# Shaping a nanobody interface against a putative secreted protein

The target, a putative secreted protein from Pseudonocardiaceae: MTTLRTALAVVLTSLALLAGANTAQAAINAPAVTDDYLFSKSLAQFSSIRSGSPYADQLDWSSDGCSWSPDNPFGFKFLPACHRHDFGYRNYKRQARFNETSRLRIDDNFKSDLYHQCAGNWACNRTADLYYEAVRKFGAS

The starting binder, a 113-residue nanobody (VHH): QVQLQESGGGLVQPGGSLRLSCAASGTILSENVNGWYRQAPGKERELVASIFPNGATVYAESVEGRFTISRDNVKNTLYLQMNSLKPEDTAMYYCRDYITKSWGQGTQVTVSS

Predicted structure:
Amino acid sequence: MTTLRTALAVVLTSLALLAGANTAQAAINAPAVTDDYLFSKSLAQFSSIRSGSPYADQLDWSSDGCSWSPDNPFGFKFLPACHRHDFGYRNYKRQARFNETSRLRIDDNFKSDLYHQCAGNWACNRTADLYYEAVRKFGAS
Amino acid sequence: QVQLQESGGGLVQPGGSLRLSCAASGTILSENVNGWYRQAPGKERELVASIFPNGATVYAESVEGRFTISRDNVKNTLYLQMNSLKPEDTAMYYCRDYITKSWGQGTQVTVSS
């Protein structure tokens, strides 16, 4: 009669250990991952990564598109650049790294992304310049 | 509260002209990026023209040379002058203020074929 109590205690202990093992989640270095996605990836690589929205509990993937203009003006494919610009702003704000120096860096990267999407089209480059001026004027909030 | 009210739409013959107006309250249009969009039945809403705070303008290729976006800063009103109208210009026309993310209710333009 005394051996049955020992077997029940072992089973309950094993179940508790298994339940605890399923709760671990590795924290990322959110600033380093943000900067890699923002400044080291191509725009096409960024867009592919964004479709999976990795680390969504630690990174803000939300976007309202191109905040100050149409998402794809006149057929120019600007929306991916606007997604990356929003990613930069929102994650820098979340990480308490948003200031005029970092904003300028994010805005300059945005201009470069827009020019890349233009592929040398002069009308597209003129439109990109206006989008850049808009983020410089309105983005400091 | 931001309010945008379009007016000036109507029925017009091909080759005719219309001037659309967008009266704004609760925002200062001259400080913002503003635009006109249009939506034909069964189509997505498309950008027609934009004006930036520095006065620079950009146009869809299909309307360049025929349409002119402008702003009256005293009246706080955005305009679209539409000349040489074509049946493909038939749409509901909307104004937008990009900083406040506001839309007007729209005004119908119909160019009879």

The target site has a helical part (R126, T127, L130, Y131, E133, A134, K137, F138) and a loop part (D64, S67, W68, S69, P70, P73, F74). Both mix hydrophobic and polar side chains.

Every structure here is computed, and every binding outcome is inferred from those models rather than measured. Numbering is sequential along each chain, not by an antibody scheme. Mutations are always in the binder, and each mutant is compared with the parent sequence, the best design so far.

## The binder's CDR loops

V33I/N54D enlarges a hydrophobic side chain in CDR1 and puts a negative charge in CDR2. The starting binder cannot be placed reliably on the target, so neither old residue has known partners. The pair is expected to reduce affinity and is dropped. The mutant's placement is also uncertain, leaving no contacts to explain the result.

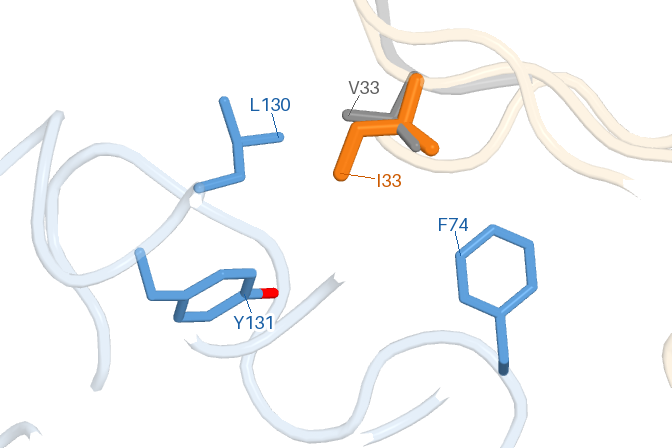
V33I near target F74, L130 and Y131, with the old binder laid onto the new pose; close-ups show old side chains in gray, new ones in orange and target residues in blue. Throughout, dashed lines are the polar contacts of just the one model drawn; the description keeps to bonds found in a majority of the models.

N32H/V58I alters CDR1 and CDR2, again at residues without assigned partners. It is predicted to be tolerated, with essentially no change, and the parent sequence stays. Binder I58 rests against target F74, a natural hydrophobic pairing, while H32 finds no lasting partner.

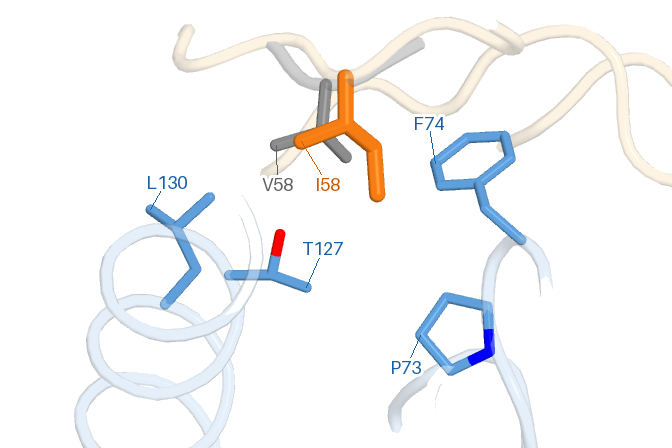
V58I with target P73, F74, T127 and L130.

Y59R/K101T adds a positive charge to CDR2 and removes one from CDR3, where the old contacts are likewise unknown. The combination is predicted to be damaging and is set aside. Without a dependable model of the complex, the cause remains open.

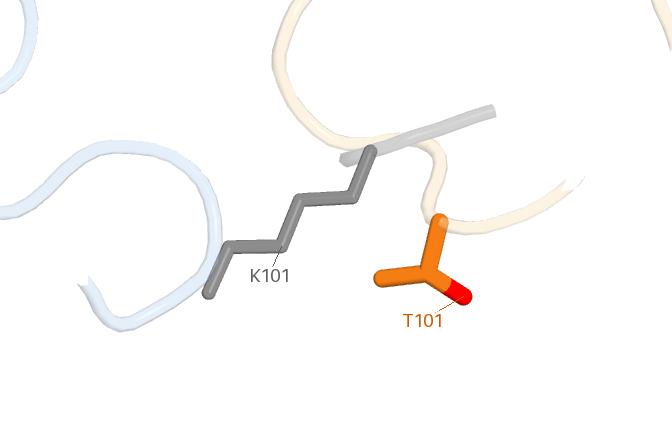
K101T, with the old binder laid onto the new pose and no target residue near enough to draw.

E31K/K101L reverses a CDR1 charge and makes the CDR3 lysine hydrophobic. Neither old residue has a defined contact. Reduced affinity is expected, so the starting sequence remains the parent. No clear binding mode emerges to suggest why.

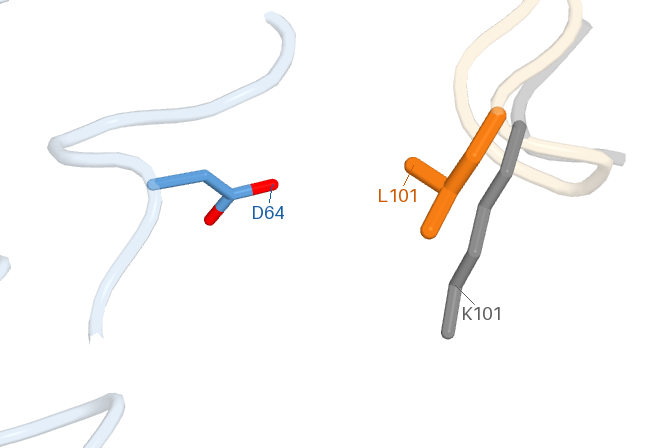
K101L near target D64, with the old binder laid onto the new pose.

Y59W/Y98F replaces two tyrosines of unknown role, enlarging the ring in CDR2 and removing the hydroxyl in CDR3. This is expected to enhance affinity, and the mutant becomes the parent sequence. Binder F98 lies against target W68, S69 and P70, while W59 only grazes target F74 and R126. A nonpolar ring plausibly suits the tryptophan and proline surfaces, although either mutation could supply the gain.

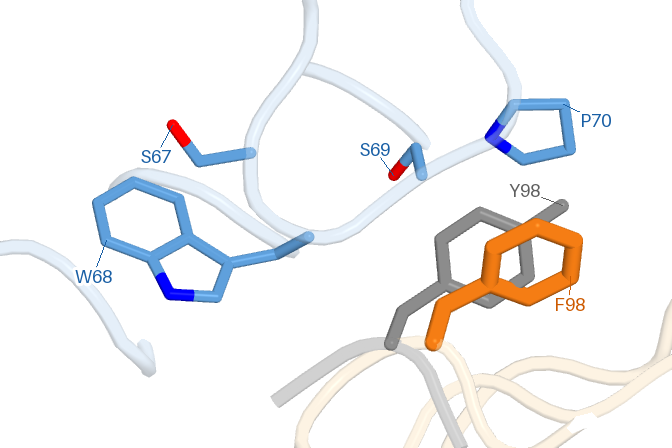
Y98F with target S67, W68, S69 and P70.

## Binder position 52, between target helix and loop

F52L/I99V shrinks two hydrophobic side chains. In the parent sequence, F52 sits against target L130 and Y131, and I99 against target W68 and F138. The pair is predicted to be severely damaging and is rejected. The binder loses its defined placement, perhaps because the smaller groups cover these surfaces less fully.

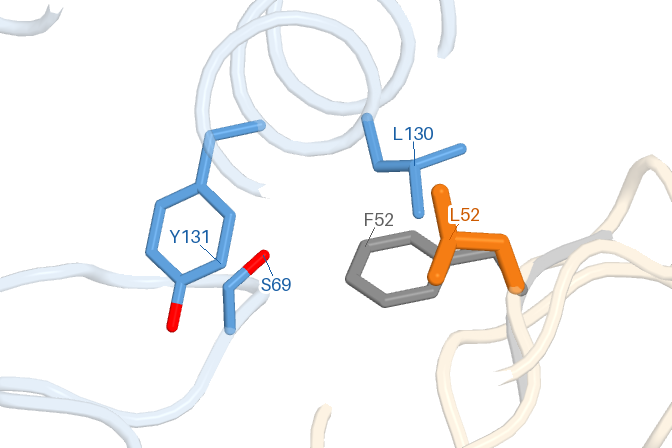
F52L near target S69, L130 and Y131, with the mutant laid onto the earlier design's pose.

F52Y/A56G adds a hydroxyl to that same ring and removes the A56 methyl group, which lies by target L130. A large enhancement of affinity is expected, and both mutations enter the parent sequence. Y52 keeps the contacts with target L130 and Y131, reaches A134 and hydrogen-bonds to S69. G56 only brushes L130. Tyrosine probably suits this spot because its ring covers the helix while its hydroxyl meets a polar loop residue. Glycine may give CDR2 room to settle, and the two effects cannot be separated.

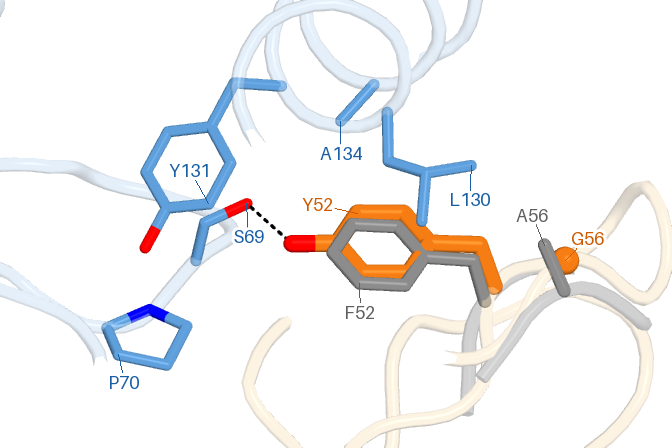
F52Y/A56G with target S69, P70, L130, Y131 and A134.

Y52F/G56S/F98R removes the hydroxyl bonded to target S69, adds a side chain beside L130, and replaces the ring lying on W68, S69 and P70 with a cation. The set is expected to reduce affinity sharply and is discarded. No trustworthy pose remains. The missing hydrogen bond, crowding at 56 and the cost of burying a charge are all possible causes.

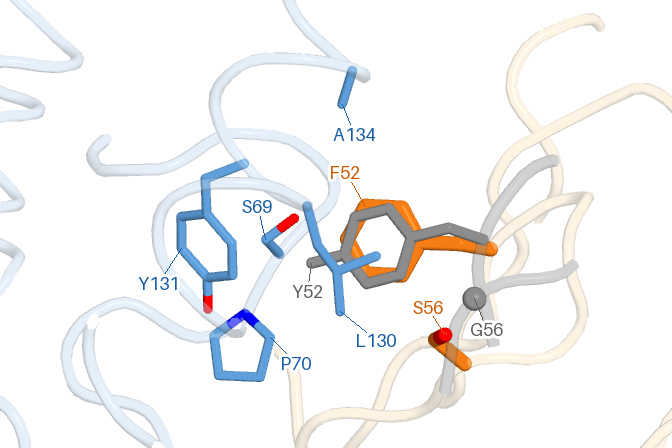
Y52F/G56S with target S69, P70, L130, Y131 and A134.

S50F/Y52E/F98L changes a serine that skims target P70, the tyrosine spanning helix and loop, and the phenylalanine on the W68 loop. It is predicted to be highly damaging, so the parent sequence stands. The complex is no longer well defined. Glutamate is probably a poor substitute for a ring against target L130 and Y131, though added bulk at 50 or the lost ring at 98 may also matter.

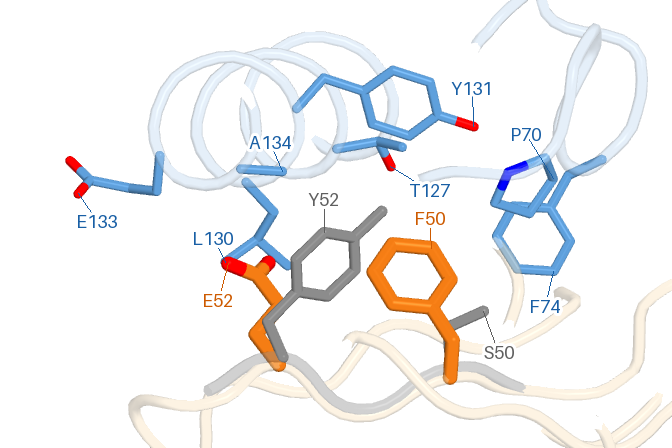
S50F/Y52E near target P70, F74, L130 and Y131, with the mutant laid onto the earlier design's pose.

## CDR2 along the target helix and F74

In V58E/W59Y, the outgoing valine contacts target F74, R126, T127 and L130, and the tryptophan leans on R126. Affinity is expected to be greatly reduced, and neither mutation is kept. The model cannot place this mutant with confidence. Although target R126 offers an opposite charge, glutamate at 58 would probably have to shed water beside F74 and L130, which is costly.

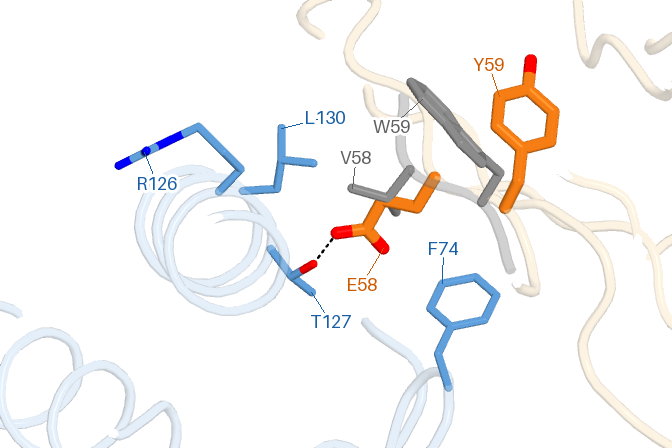
V58E/W59Y with target F74, R126, T127 and L130.

Y52I/P53S exchanges the tyrosine bonded to target S69 and the proline resting on target K137 and F138. These mutations are predicted to be strongly damaging and are left behind. The pose becomes uncertain. Isoleucine has neither ring nor hydroxyl, and serine lacks proline's rigidity and nonpolar surface, so both packing and loop shape may suffer.

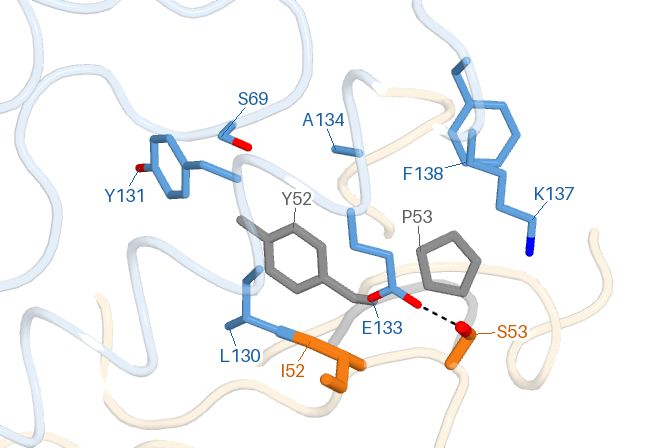
Y52I/P53S with target S69, L130, Y131, K137 and F138.

V33I/G56S enlarges two residues in light contact: V33 with target W68, A134 and F138, and G56 with L130. The expected result is a steep reduction in affinity, and the parent sequence is retained. Both new side chains press more closely on those partners, but binder Y52 loses its hydrogen bond to S69 and its packing against Y131 and A134. Filling space nearby appears to dislodge a more valuable interaction.

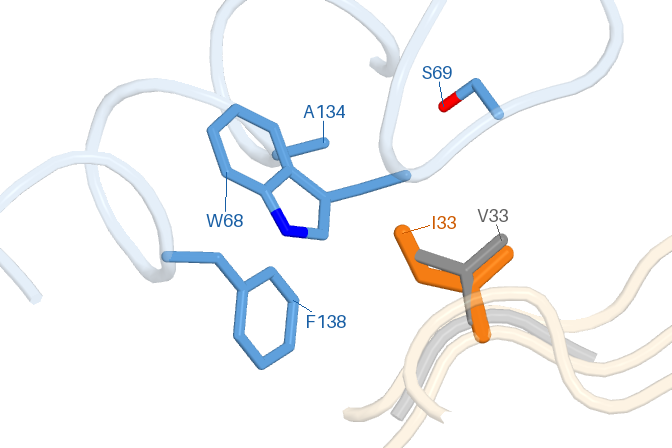
V33I with target W68, S69, A134 and F138.

G56L/W59Y replaces the glycine beside target L130 and the tryptophan on target R126. It is predicted to be very damaging and is not adopted. L56 packs against L130, while Y59 meets target F74 and forms a hydrogen bond with it, backbone to backbone. The whole binder shifts: V33 settles on target F138, S50 bonds to the W68 backbone, and framework L47 leaves P73 and F74 for S69. Binder Y52 also loses target Y131. Bulk at 56 may force this rearrangement, and the new contacts apparently do not repay the losses.

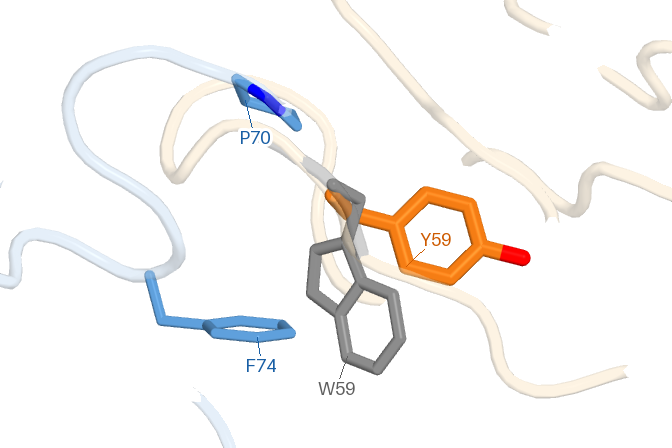
W59Y near target P70 and F74, with the old binder laid onto the new pose.

N54S/T57S/V58I changes three CDR2 residues. N54 lightly touches target L130 and E133, the T57 backbone hydrogen-bonds to R126, and V58 contacts F74, R126, T127 and L130. The combination is predicted to be advantageous and becomes the parent sequence. S54 hydrogen-bonds to target E133 through both backbone and side chain. S57 gives up the R126 bond and only skims R126 and L130, while I58 sits on F74 and T127. Short serine may let the backbone approach the carboxylate. That is a plausible source of the gain, since V58I earlier belonged to a neutral pair, but no mutant isolates it.

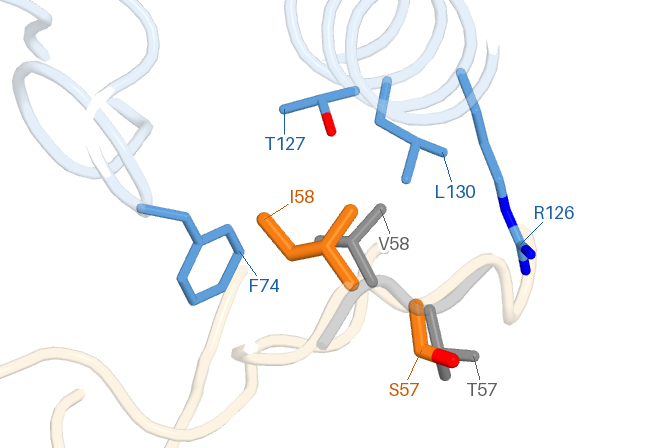
T57S/V58I with target F74, R126, T127 and L130.

P53L/S54G/S57L replaces the proline on target K137 and F138, the serine bonded to E133, and the serine near R126 and L130. It is expected to reduce affinity substantially and is dropped. L53 keeps proline's partners, but G54 loses the hydrogen bonds to E133 and L57 merely grazes L130. Binder K101 gains a salt bridge to target D64. The lost bonds and a looser CDR2 probably outweigh that addition.

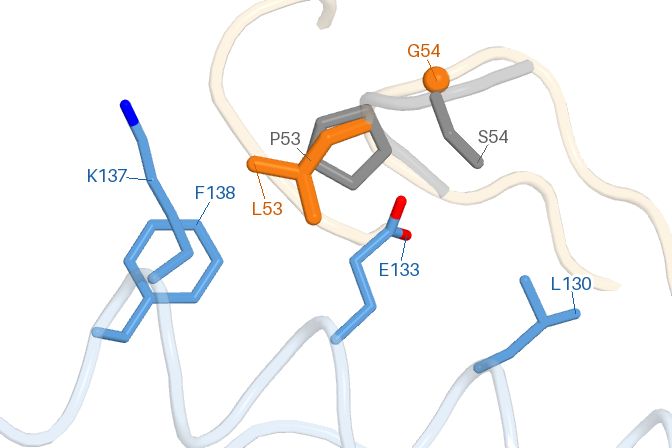
P53L/S54G with target L130, E133, K137 and F138.

## CDR1 and CDR2 around target F138 and F74

V33I/Y52L/G56P alters the valine near target W68, A134 and F138, the tyrosine linking S69 to the helix, and the glycine by L130. The mutations are predicted to be severely damaging and are not carried forward. No reliable arrangement is found. Leucine cannot reproduce tyrosine's hydrogen bond, and proline restricts the backbone where glycine left it free, so either could upset CDR2. I33 may add crowding.

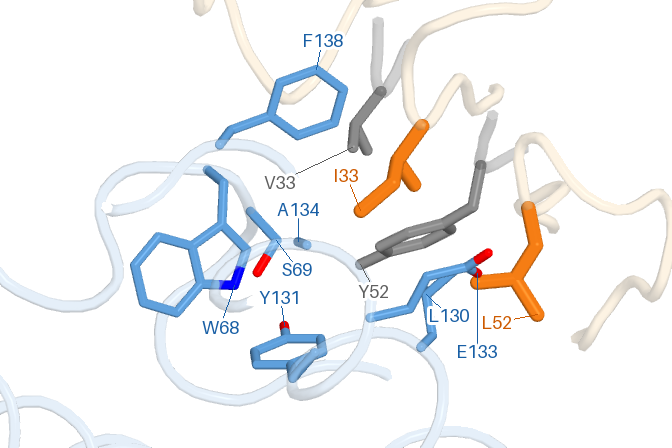
V33I/Y52L with target W68, S69, L130, Y131, A134 and F138.

N32S/I58W shortens a residue in faint contact with target F138 and enlarges the one seated on F74 and T127. Greatly reduced affinity is expected, and the parent sequence stays. The binding mode is unresolved. Tryptophan may be too large for a space that accepts valine and isoleucine, though N32S could contribute.

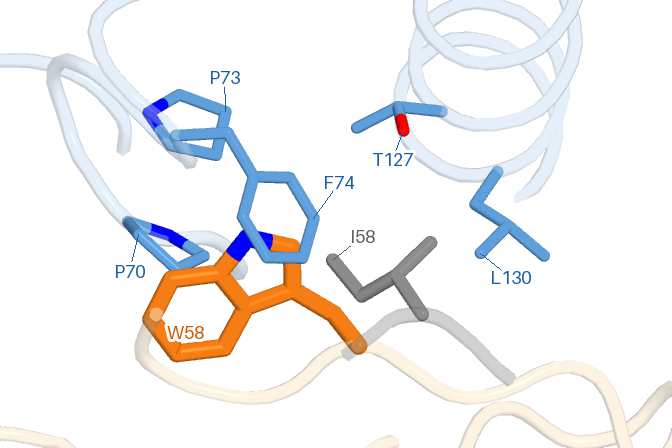
I58W with target P70, P73, F74, T127 and L130.

## The interface as a whole

The best design carries F52Y/N54S/A56G/T57S/V58I/Y59W/Y98F. Its interface is modelled with confidence, and the mutations together are expected to enhance affinity greatly over the start.

Its sequence: QVQLQESGGGLVQPGGSLRLSCAASGTILSENVNGWYRQAPGKERELVASIYPSGGSIWAESVEGRFTISRDNVKNTLYLQMNSLKPEDTAMYYCRDFITKSWGQGTQVTVSS

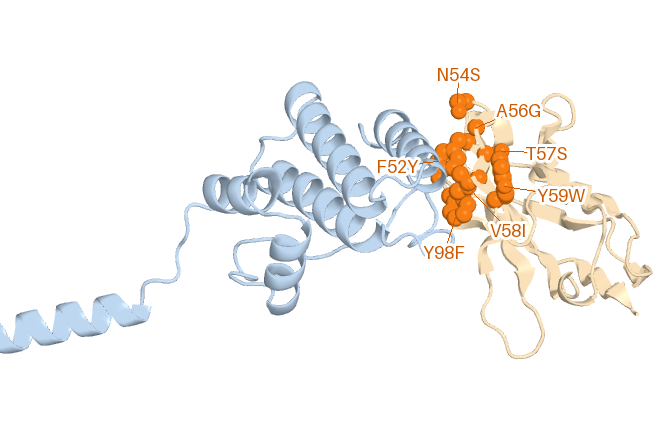
The whole final complex, with the target in pale blue, the binder in pale orange and side chains that differ from the start as orange spheres.

Because mutations came in groups, preferences at single positions are inferences. Along the target helix, the predictions favor tyrosine at binder position 52, covering L130, Y131 and A134 while bonding to loop residue S69. They also favor proline at 53 against K137 and F138, a small hydrogen-bond donor at 54 for E133, and glycine at 56.

On the target loops, they favor a medium aliphatic side chain at binder position 58 against F74 and neighboring helix residue T127. Framework L47 covers target P70, P73 and F74, and A60 also meets F74. In CDR3, a nonpolar ring at 98 suits target W68, S69 and P70, I99 spans W68 and F138, and K101 bonds to the S67 backbone.

The predictions argue against charges at binder positions 52, 58 and 98, loss of the ring at 52, and a very large residue at 58. They also disfavor extra bulk at 33 and 56, where closer local packing can come at the expense of Y52.